# Interface mutations in a minibinder against a bacterial PNPOx-type domain

## Sequences and site

The target is a bacterial pyridoxamine 5'-phosphate oxidase N-terminal domain-containing protein; the sequence shown may be one domain of it.

Target sequence: MPPLKPDELHAFLTTGRHILKLATLTPDGWPYIVPVWYIYDGSAFTILARPKNRWVAYIEADPRVSLCIDTVEAPYTRVLVKGRAEIVDPQWIGPWQDLAVRYLGAEAGQAYYEETKMMPRVNIRIAPQEVTTWGGGGWHPRYRS

The binder is an 84-residue helical minibinder.

Starting binder sequence: GLSEEELEKLVEKAQRYIAIALVIYTAAKEAGKTYKEAIDVAAEVFKGLGVKSKETVRTLVFLALLPPSQYSDEDLRELARKVR

Structure prediction before any mutation:
Amino acid sequence: MPPLKPDELHAFLTTGRHILKLATLTPDGWPYIVPVWYIYDGSAFTILARPKNRWVAYIEADPRVSLCIDTVEAPYTRVLVKGRAEIVDPQWIGPWQDLAVRYLGAEAGQAYYEETKMMPRVNIRIAPQEVTTWGGGGWHPRYRS
Amino acid sequence: GLSEEELEKLVEKAQRYIAIALVIYTAAKEAGKTYKEAIDVAAEVFKGLGVKSKETVRTLVFLALLPPSQYSDEDLRELARKVR
């Protein structure tokens, strides 16, 4: 399976509006998966959560996570990451403006940021321990050219 | 105050209003309207549903555009009290 080259991986993770699927562990050991917005800085993923999101408590109890970032239509690009989540600043808003603008666009995203910038957020950082990528068509005949 | 059962019913109402807000907002955006114009369209519809605060209408639209895991149950409950 052809992996993404480093520049392709960086471009995939930093452009567009891909949703990160974050897998966490509940107290009784069940997987709990949430779709979230993210920022990738070249080294780690940052997710901003509301403090009372129930899955924040799961991360606090067990920091082991997996995440999947992929495309919804062909060609199917996939990035799978195993890592540990760290709460790095529970009182810092982080890149909330950047996240809101990235996913909602300049006008709606700025308006949402302005209305919510005083609300507390939890900054969660995930440094990859293991990364598996798929470039979306290297093995399927219809994506070869 | 509200009982837990009453609040749960308001949460269900808020979720229906979030779905309506999504339909209105996306239709307006597909018709080429700006963010502000799309909010004004939604505000007129929601006025007929008893939601007169434009701030509440904006919140309905924002929660419609987020993955639900990006907001908390408490955020939804706060909105639910505003559509009472």

The target site combines three kinds of surface. Strand residues V34, P35 and V36, with loop residue W37 and helix residue W96, form a largely nonpolar patch. Helix residues E107 and E115 carry negative charge around A108, A111 and Y112. R50, K52 and R54 make a third region positive.

The starting binder meets the acidic helix with helix residues Y35, R58 and F62, the nonpolar patch with loop residues L66, P67, S69 and Q70, and the basic region with D73 and D75. Every structure and binding effect described here is computed, not measured. Each mutant is compared with the incumbent, the best-ranked design so far.

## P67R

The first mutation is P to R at position 67, in the binder loop. The incumbent's P67 packs against the target's P35 and W37.

The mutant ranks far lower, and the incumbent stays. The model no longer places R67 reliably, so no new contacts can be read. A likely reason is size: a long, charged side chain replaces a compact one on a nonpolar surface.

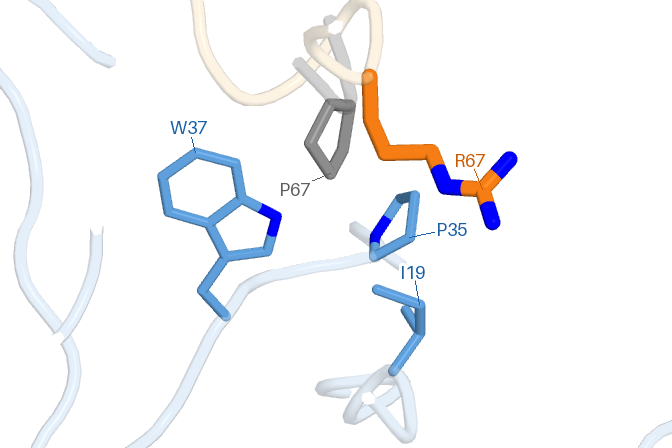
P67R, with the old binder side chain in gray, the new one in orange, and target residues I19, P35 and W37 in blue. Only one of the repeated predictions is pictured each time, with dashes for its possible hydrogen bonds; a bond that most other predictions lack is treated as absent in the text.

## K36E and D75R

This mutant combines K to E at position 36, on helix 2, with D to R at position 75, on helix 4. K36 makes only marginal contact with the target's E107, while D75 packs on R50 and forms a salt bridge with it.

The pair is predicted to be strongly harmful, so neither mutation is kept. Neither new side chain has a dependable position. Both mutations bring like charges together, E36 near E107 and R75 near R50, and repulsion probably contributes. The two effects are not separated.

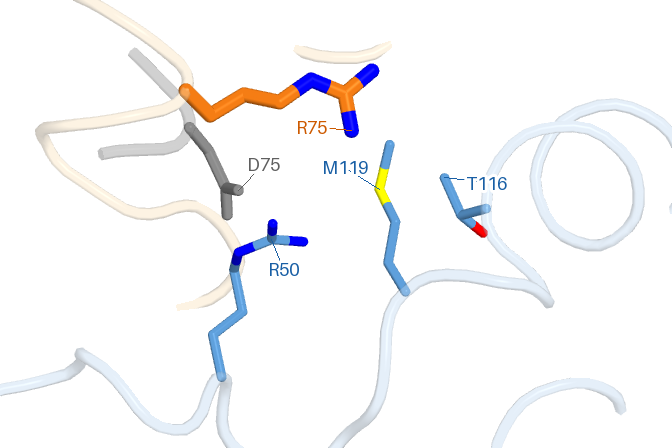
D75R, shown with target residues R50, T116 and M119.

## P67M and Y71Q

Here P becomes M at position 67 and Y becomes Q at position 71, both in the binder loop. P67 still covers the target's P35 and W37; Y71 lies at the edge of contact with R50 and N53.

The modelled interface deteriorates severely, and the incumbent is unchanged. Again the new residues cannot be placed with confidence. M67 is nonpolar, so charge cannot be the whole difficulty at this position; the loss of proline's compact shape may matter, although Y71Q could be responsible.

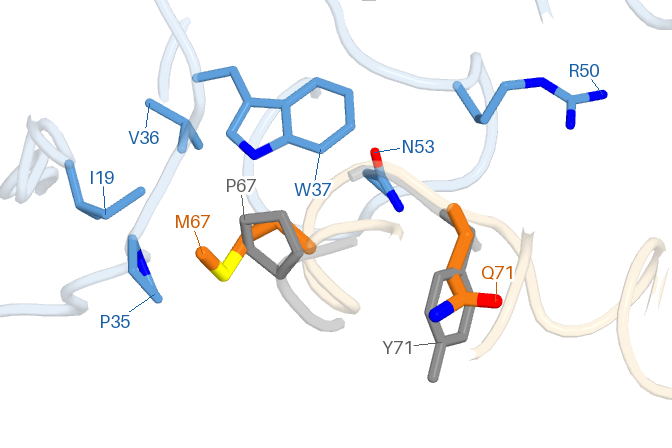
P67M and Y71Q, shown with target residues I19, P35, V36, W37, R50 and N53.

## F62Y and Q70R

The next mutant carries F to Y at position 62, on helix 3, and Q to R at position 70, in the loop. F62 packs on the target's A111 and Y112. Q70 packs on V36 and W37, and its side chain hydrogen-bonds to the backbone of W37.

Together the mutations are expected to reduce affinity greatly, and the incumbent remains. No reliable contacts replace the old ones. Putting a positive charge beside V36 and W37 is a plausible cause, but F62Y is not tested apart from it.

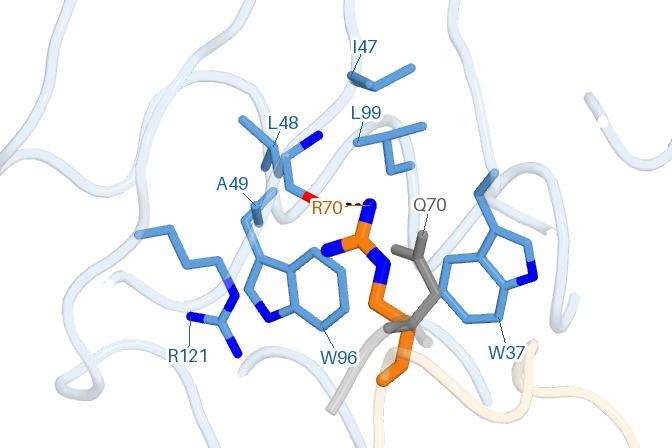
Q70R, shown with target residues W37, I47, L48, A49, W96, L99 and R121.

## T34S and F62R

Two mutations come together: T to S at position 34, in a binder loop, and F to R at position 62. T34 only grazes the target's E107, and F62 packs on A111 and Y112.

This mutant ranks higher and becomes the incumbent. S34 touches E107 as lightly as T34 did. R62 stays packed on Y112, hydrogen-bonds to it through its own backbone, and forms a salt bridge with E115. The added charge pairing probably helps, though the mutations are not tested singly.

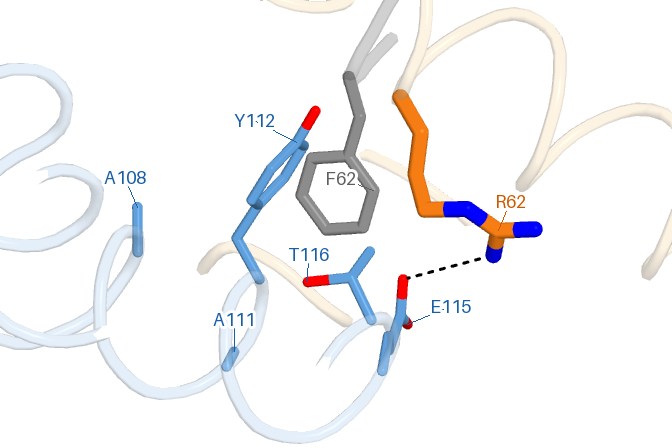
F62R, shown with target residues A108, A111, Y112, E115 and T116.

## L66I and S69A

Both mutations lie in the loop: L to I at position 66 and S to A at position 69. L66 packs on the target's W37 and Y112. S69 packs on V34, its side chain hydrogen-bonds to the backbone of P35, and its backbone hydrogen-bonds to N53 and W55.

The combination is predicted to be deleterious, and the incumbent stays. I66 keeps both of L66's contacts. A69 keeps the packing and the backbone hydrogen bonds but loses the one to P35, for which alanine has no hydroxyl. That loss is the likelier cause, but this mutant cannot prove it.

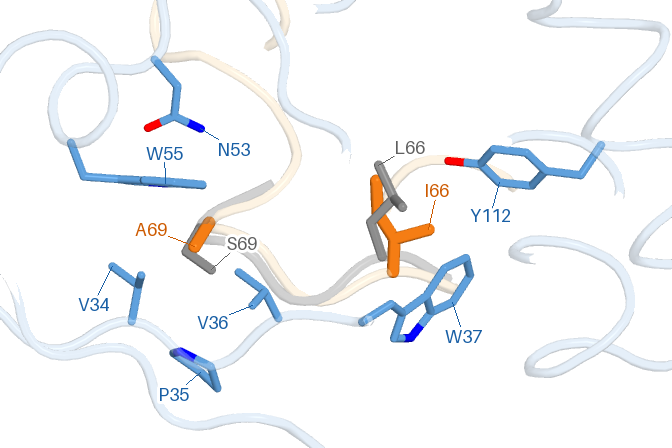
S69A and L66I, shown with target residues V34, P35, V36, W37, N53, W55 and Y112.

## R62T and S72D

This mutant has R to T at position 62 and S to D at position 72, in the loop. R62 packs on the target's Y112, bonds to it through its backbone and pairs with E115; S72 packs on K52.

The modelled interface is much worse, and neither mutation is carried forward. Neither residue can be placed reliably. Threonine cannot keep the salt bridge to E115, which may explain part of the drop. An aspartate near K52 looks reasonable on charge alone, so its share remains unclear.

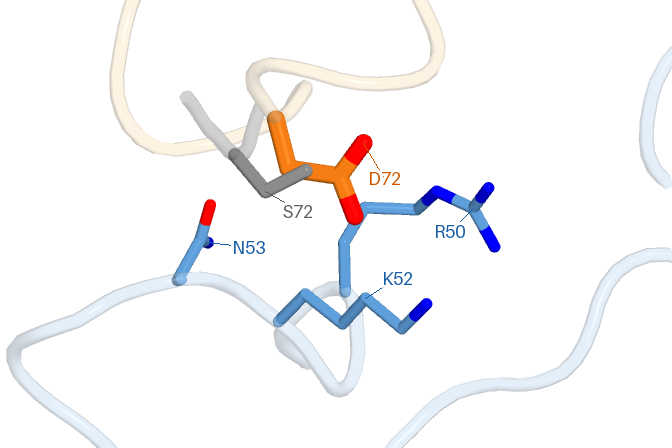
S72D, shown with target residues R50, K52 and N53.

## L65W and Y71L

Position 65, on helix 3, changes from L to W, and position 71 from Y to L. L65 packs on the target's L104 and Y112, while Y71 has slight contact with R50 and N53.

A large loss of affinity is expected, and the incumbent holds. The new side chains have no trustworthy pose. Tryptophan is much bulkier than leucine and may crowd the helix contact, but Y71L is an equally untested suspect.

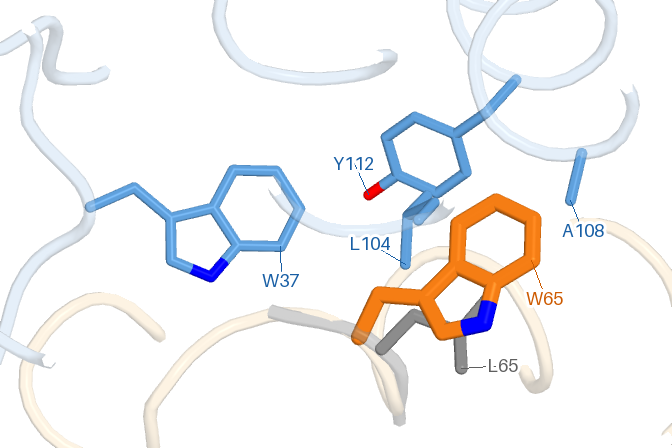
L65W, laid onto the earlier design's pose, with target residues W37, L104, A108 and Y112.

## L66V and D75E

The mutations are L to V at position 66 and D to E at position 75. L66 packs on the target's W37 and Y112, and D75 forms a salt bridge with R50.

The pair is predicted to be neutral, so the incumbent is retained. V66 keeps W37 but loses Y112, as might be expected of a smaller side chain. E75 preserves the salt bridge and also packs on R50.

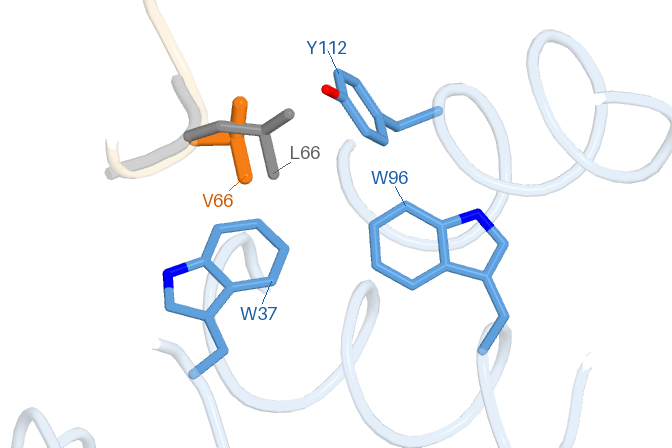
L66V, shown with target residues W37, W96 and Y112.

## L66I and D75E

D to E at position 75 returns, now beside L to I at position 66. The incumbent's contacts are as before: L66 on the target's W37 and Y112, D75 paired with R50.

This mutant is predicted to be beneficial and replaces the incumbent. I66 packs on W37 and W96 instead of W37 and Y112, and E75 keeps its salt bridge. Since the previous mutant shares E75, the difference between them points to isoleucine suiting this nonpolar spot better than valine.

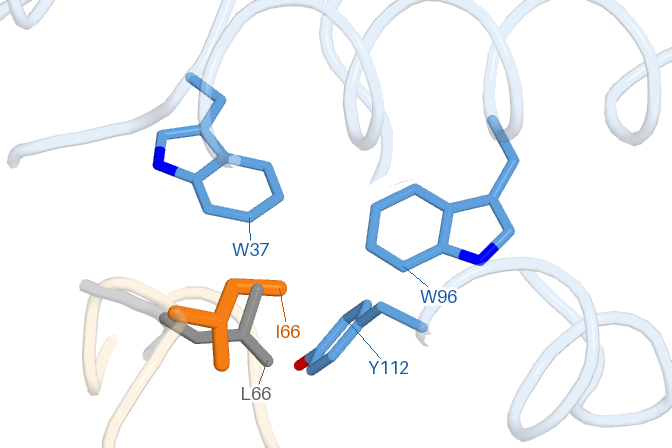
L66I, shown with target residues W37, W96 and Y112.

## Y71M and E74K

Y becomes M at position 71, and E becomes K at position 74, on helix 4. Y71 now hydrogen-bonds to the target's N53 through its backbone, and E74 forms a salt bridge with K52.

The mutant ranks far below the incumbent, which stays. Neither replacement settles into a reliable position. K74 would set positive charge against K52, a probable source of repulsion, though Y71M may also contribute.

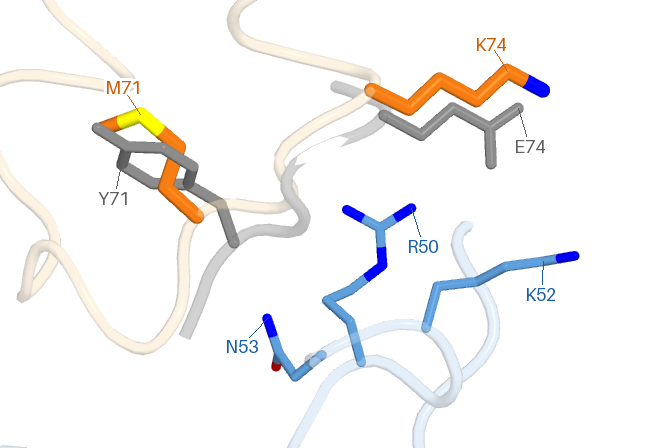
Y71M and E74K, shown with target residues R50, K52 and N53.

## Q70M

A single mutation changes Q to M at position 70. Q70 packs on the target's V36, and its side chain hydrogen-bonds to the backbone of W37 and L48.

The mutation is expected to enhance affinity, and the mutant becomes the incumbent. M70 gives up those hydrogen bonds and packs on both V36 and W37. Nonpolar contact apparently suits this patch better than glutamine's polar group.

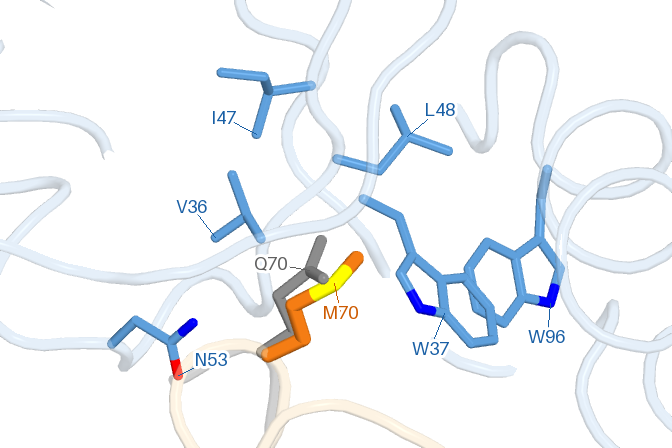
Q70M, shown with target residues V36, W37, I47, L48, N53 and W96.

## K29Q and M70L

Now K changes to Q at position 29, on helix 1, and M to L at position 70. K29 forms a salt bridge with the target's E107, and M70 packs on V36 and W37.

The pair is predicted to be highly deleterious, leaving the incumbent in place. Q29 has no steady contact with the target, whereas L70 keeps both of M70's. Losing the charge pair at E107 is therefore the more visible defect, but the contacts do not settle which mutation is to blame.

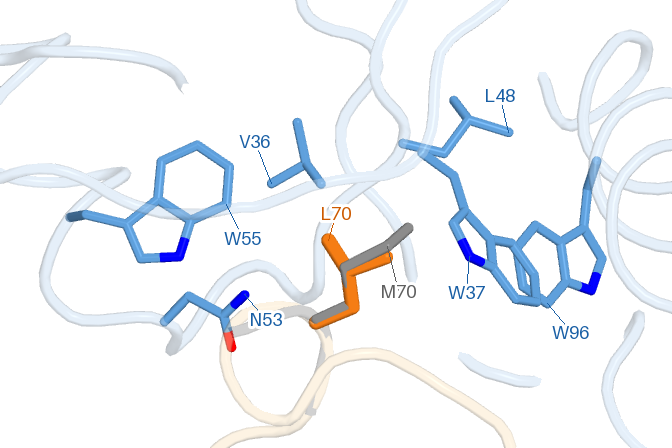
M70L, shown with target residues V36, W37, L48, N53, W55 and W96.

## S69A

S to A at position 69 is now tested alone. S69 packs on the target's V34 and P35, and its backbone hydrogen-bonds to N53 and W55.

The mutant ranks far lower, and the incumbent remains. A69 retains V34 and both backbone hydrogen bonds but no longer packs on P35. Removing the hydroxyl is evidently costly in the model, yet the few contacts lost do not fully explain so large a drop.

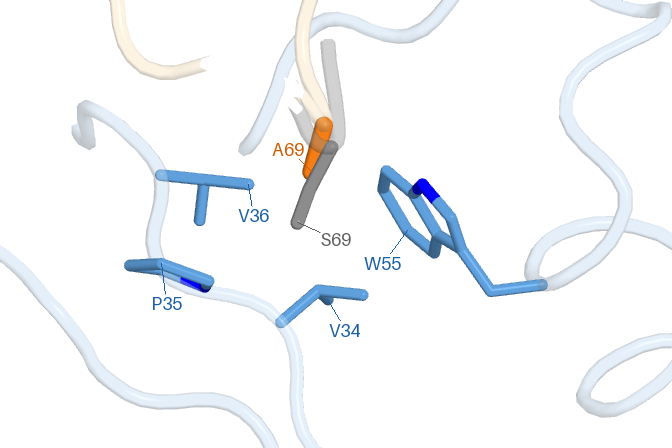
S69A, shown with target residues V34, P35, V36 and W55.

## S34R

Position 34 changes from S to R. S34 has only slight contact with the target's E107.

The mutation is predicted to be harmless but no improvement, so the incumbent is kept. R34 packs on E107 without forming a salt bridge, which may be why the opposite charge brings no gain.

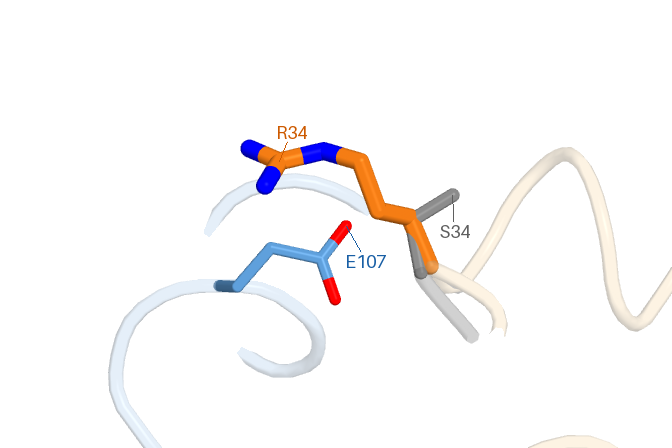
S34R, shown with target residue E107.

## E74D

At position 74, E becomes D. E74 forms a salt bridge with the target's K52.

The mutant ranks level with the incumbent, which is not replaced. D74 forms the same salt bridge, so the preserved charge probably accounts for the neutral result.

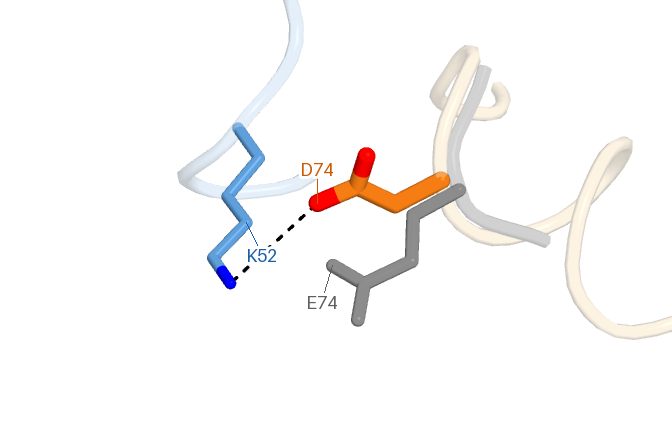
E74D, shown with target residue K52.

## The best design

The overall best is the Q70M mutant, which carries T34S, F62R, L66I, Q70M and D75E relative to the start. It is predicted to bind far better than the starting design.

Final binder sequence: GLSEEELEKLVEKAQRYIAIALVIYTAAKEAGKSYKEAIDVAAEVFKGLGVKSKETVRTLVRLALIPPSMYSDEELRELARKVR

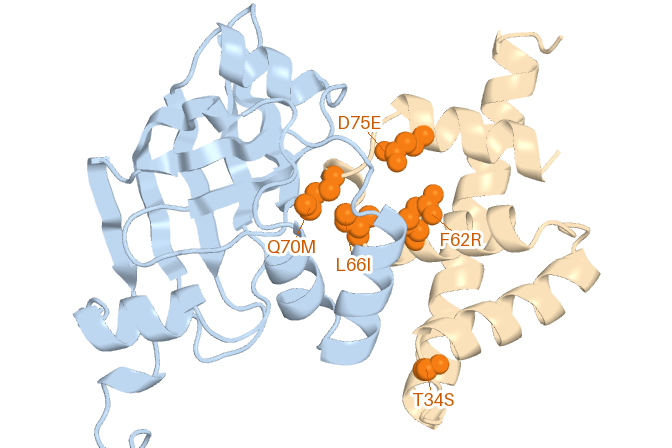
The whole complex, with the target in pale blue, the binder in pale orange, and the side chains that differ from the start as orange spheres.

## What this target wants from a binder

Against the nonpolar patch, the predictions favor a closely fitted loop. P67 covers W37, and P67R alone is very damaging. Position 66 favors isoleucine over valine when E75 is present. Position 70 favors methionine over glutamine; arginine fails there, though only alongside F62Y. S69 should stay serine, since alanine alone is strongly harmful.

Toward the acidic helix, the predictions favor positive or hydrogen-bonding groups: K29 pairs with E107, R58 with E115, and Y35 hydrogen-bonds to E115. R62 packs on Y112, T116 and M119 in the best design, where its earlier salt bridge with E115 is absent; its benefit arrived together with T34S. L65 packs on Y112, and tryptophan there fails only in company with Y71L. Position 34 appears tolerant.

Facing R50, K52 and R54, the predictions favor the acidic residues E75, E74 and D73. Aspartate and glutamate appear interchangeable at position 74, and both keep the salt bridge at 75. Positive replacements at 74 and 75 are best avoided, although each was tested with a second mutation. Y71 is also best left alone: all three replacements accompany large losses, never in isolation.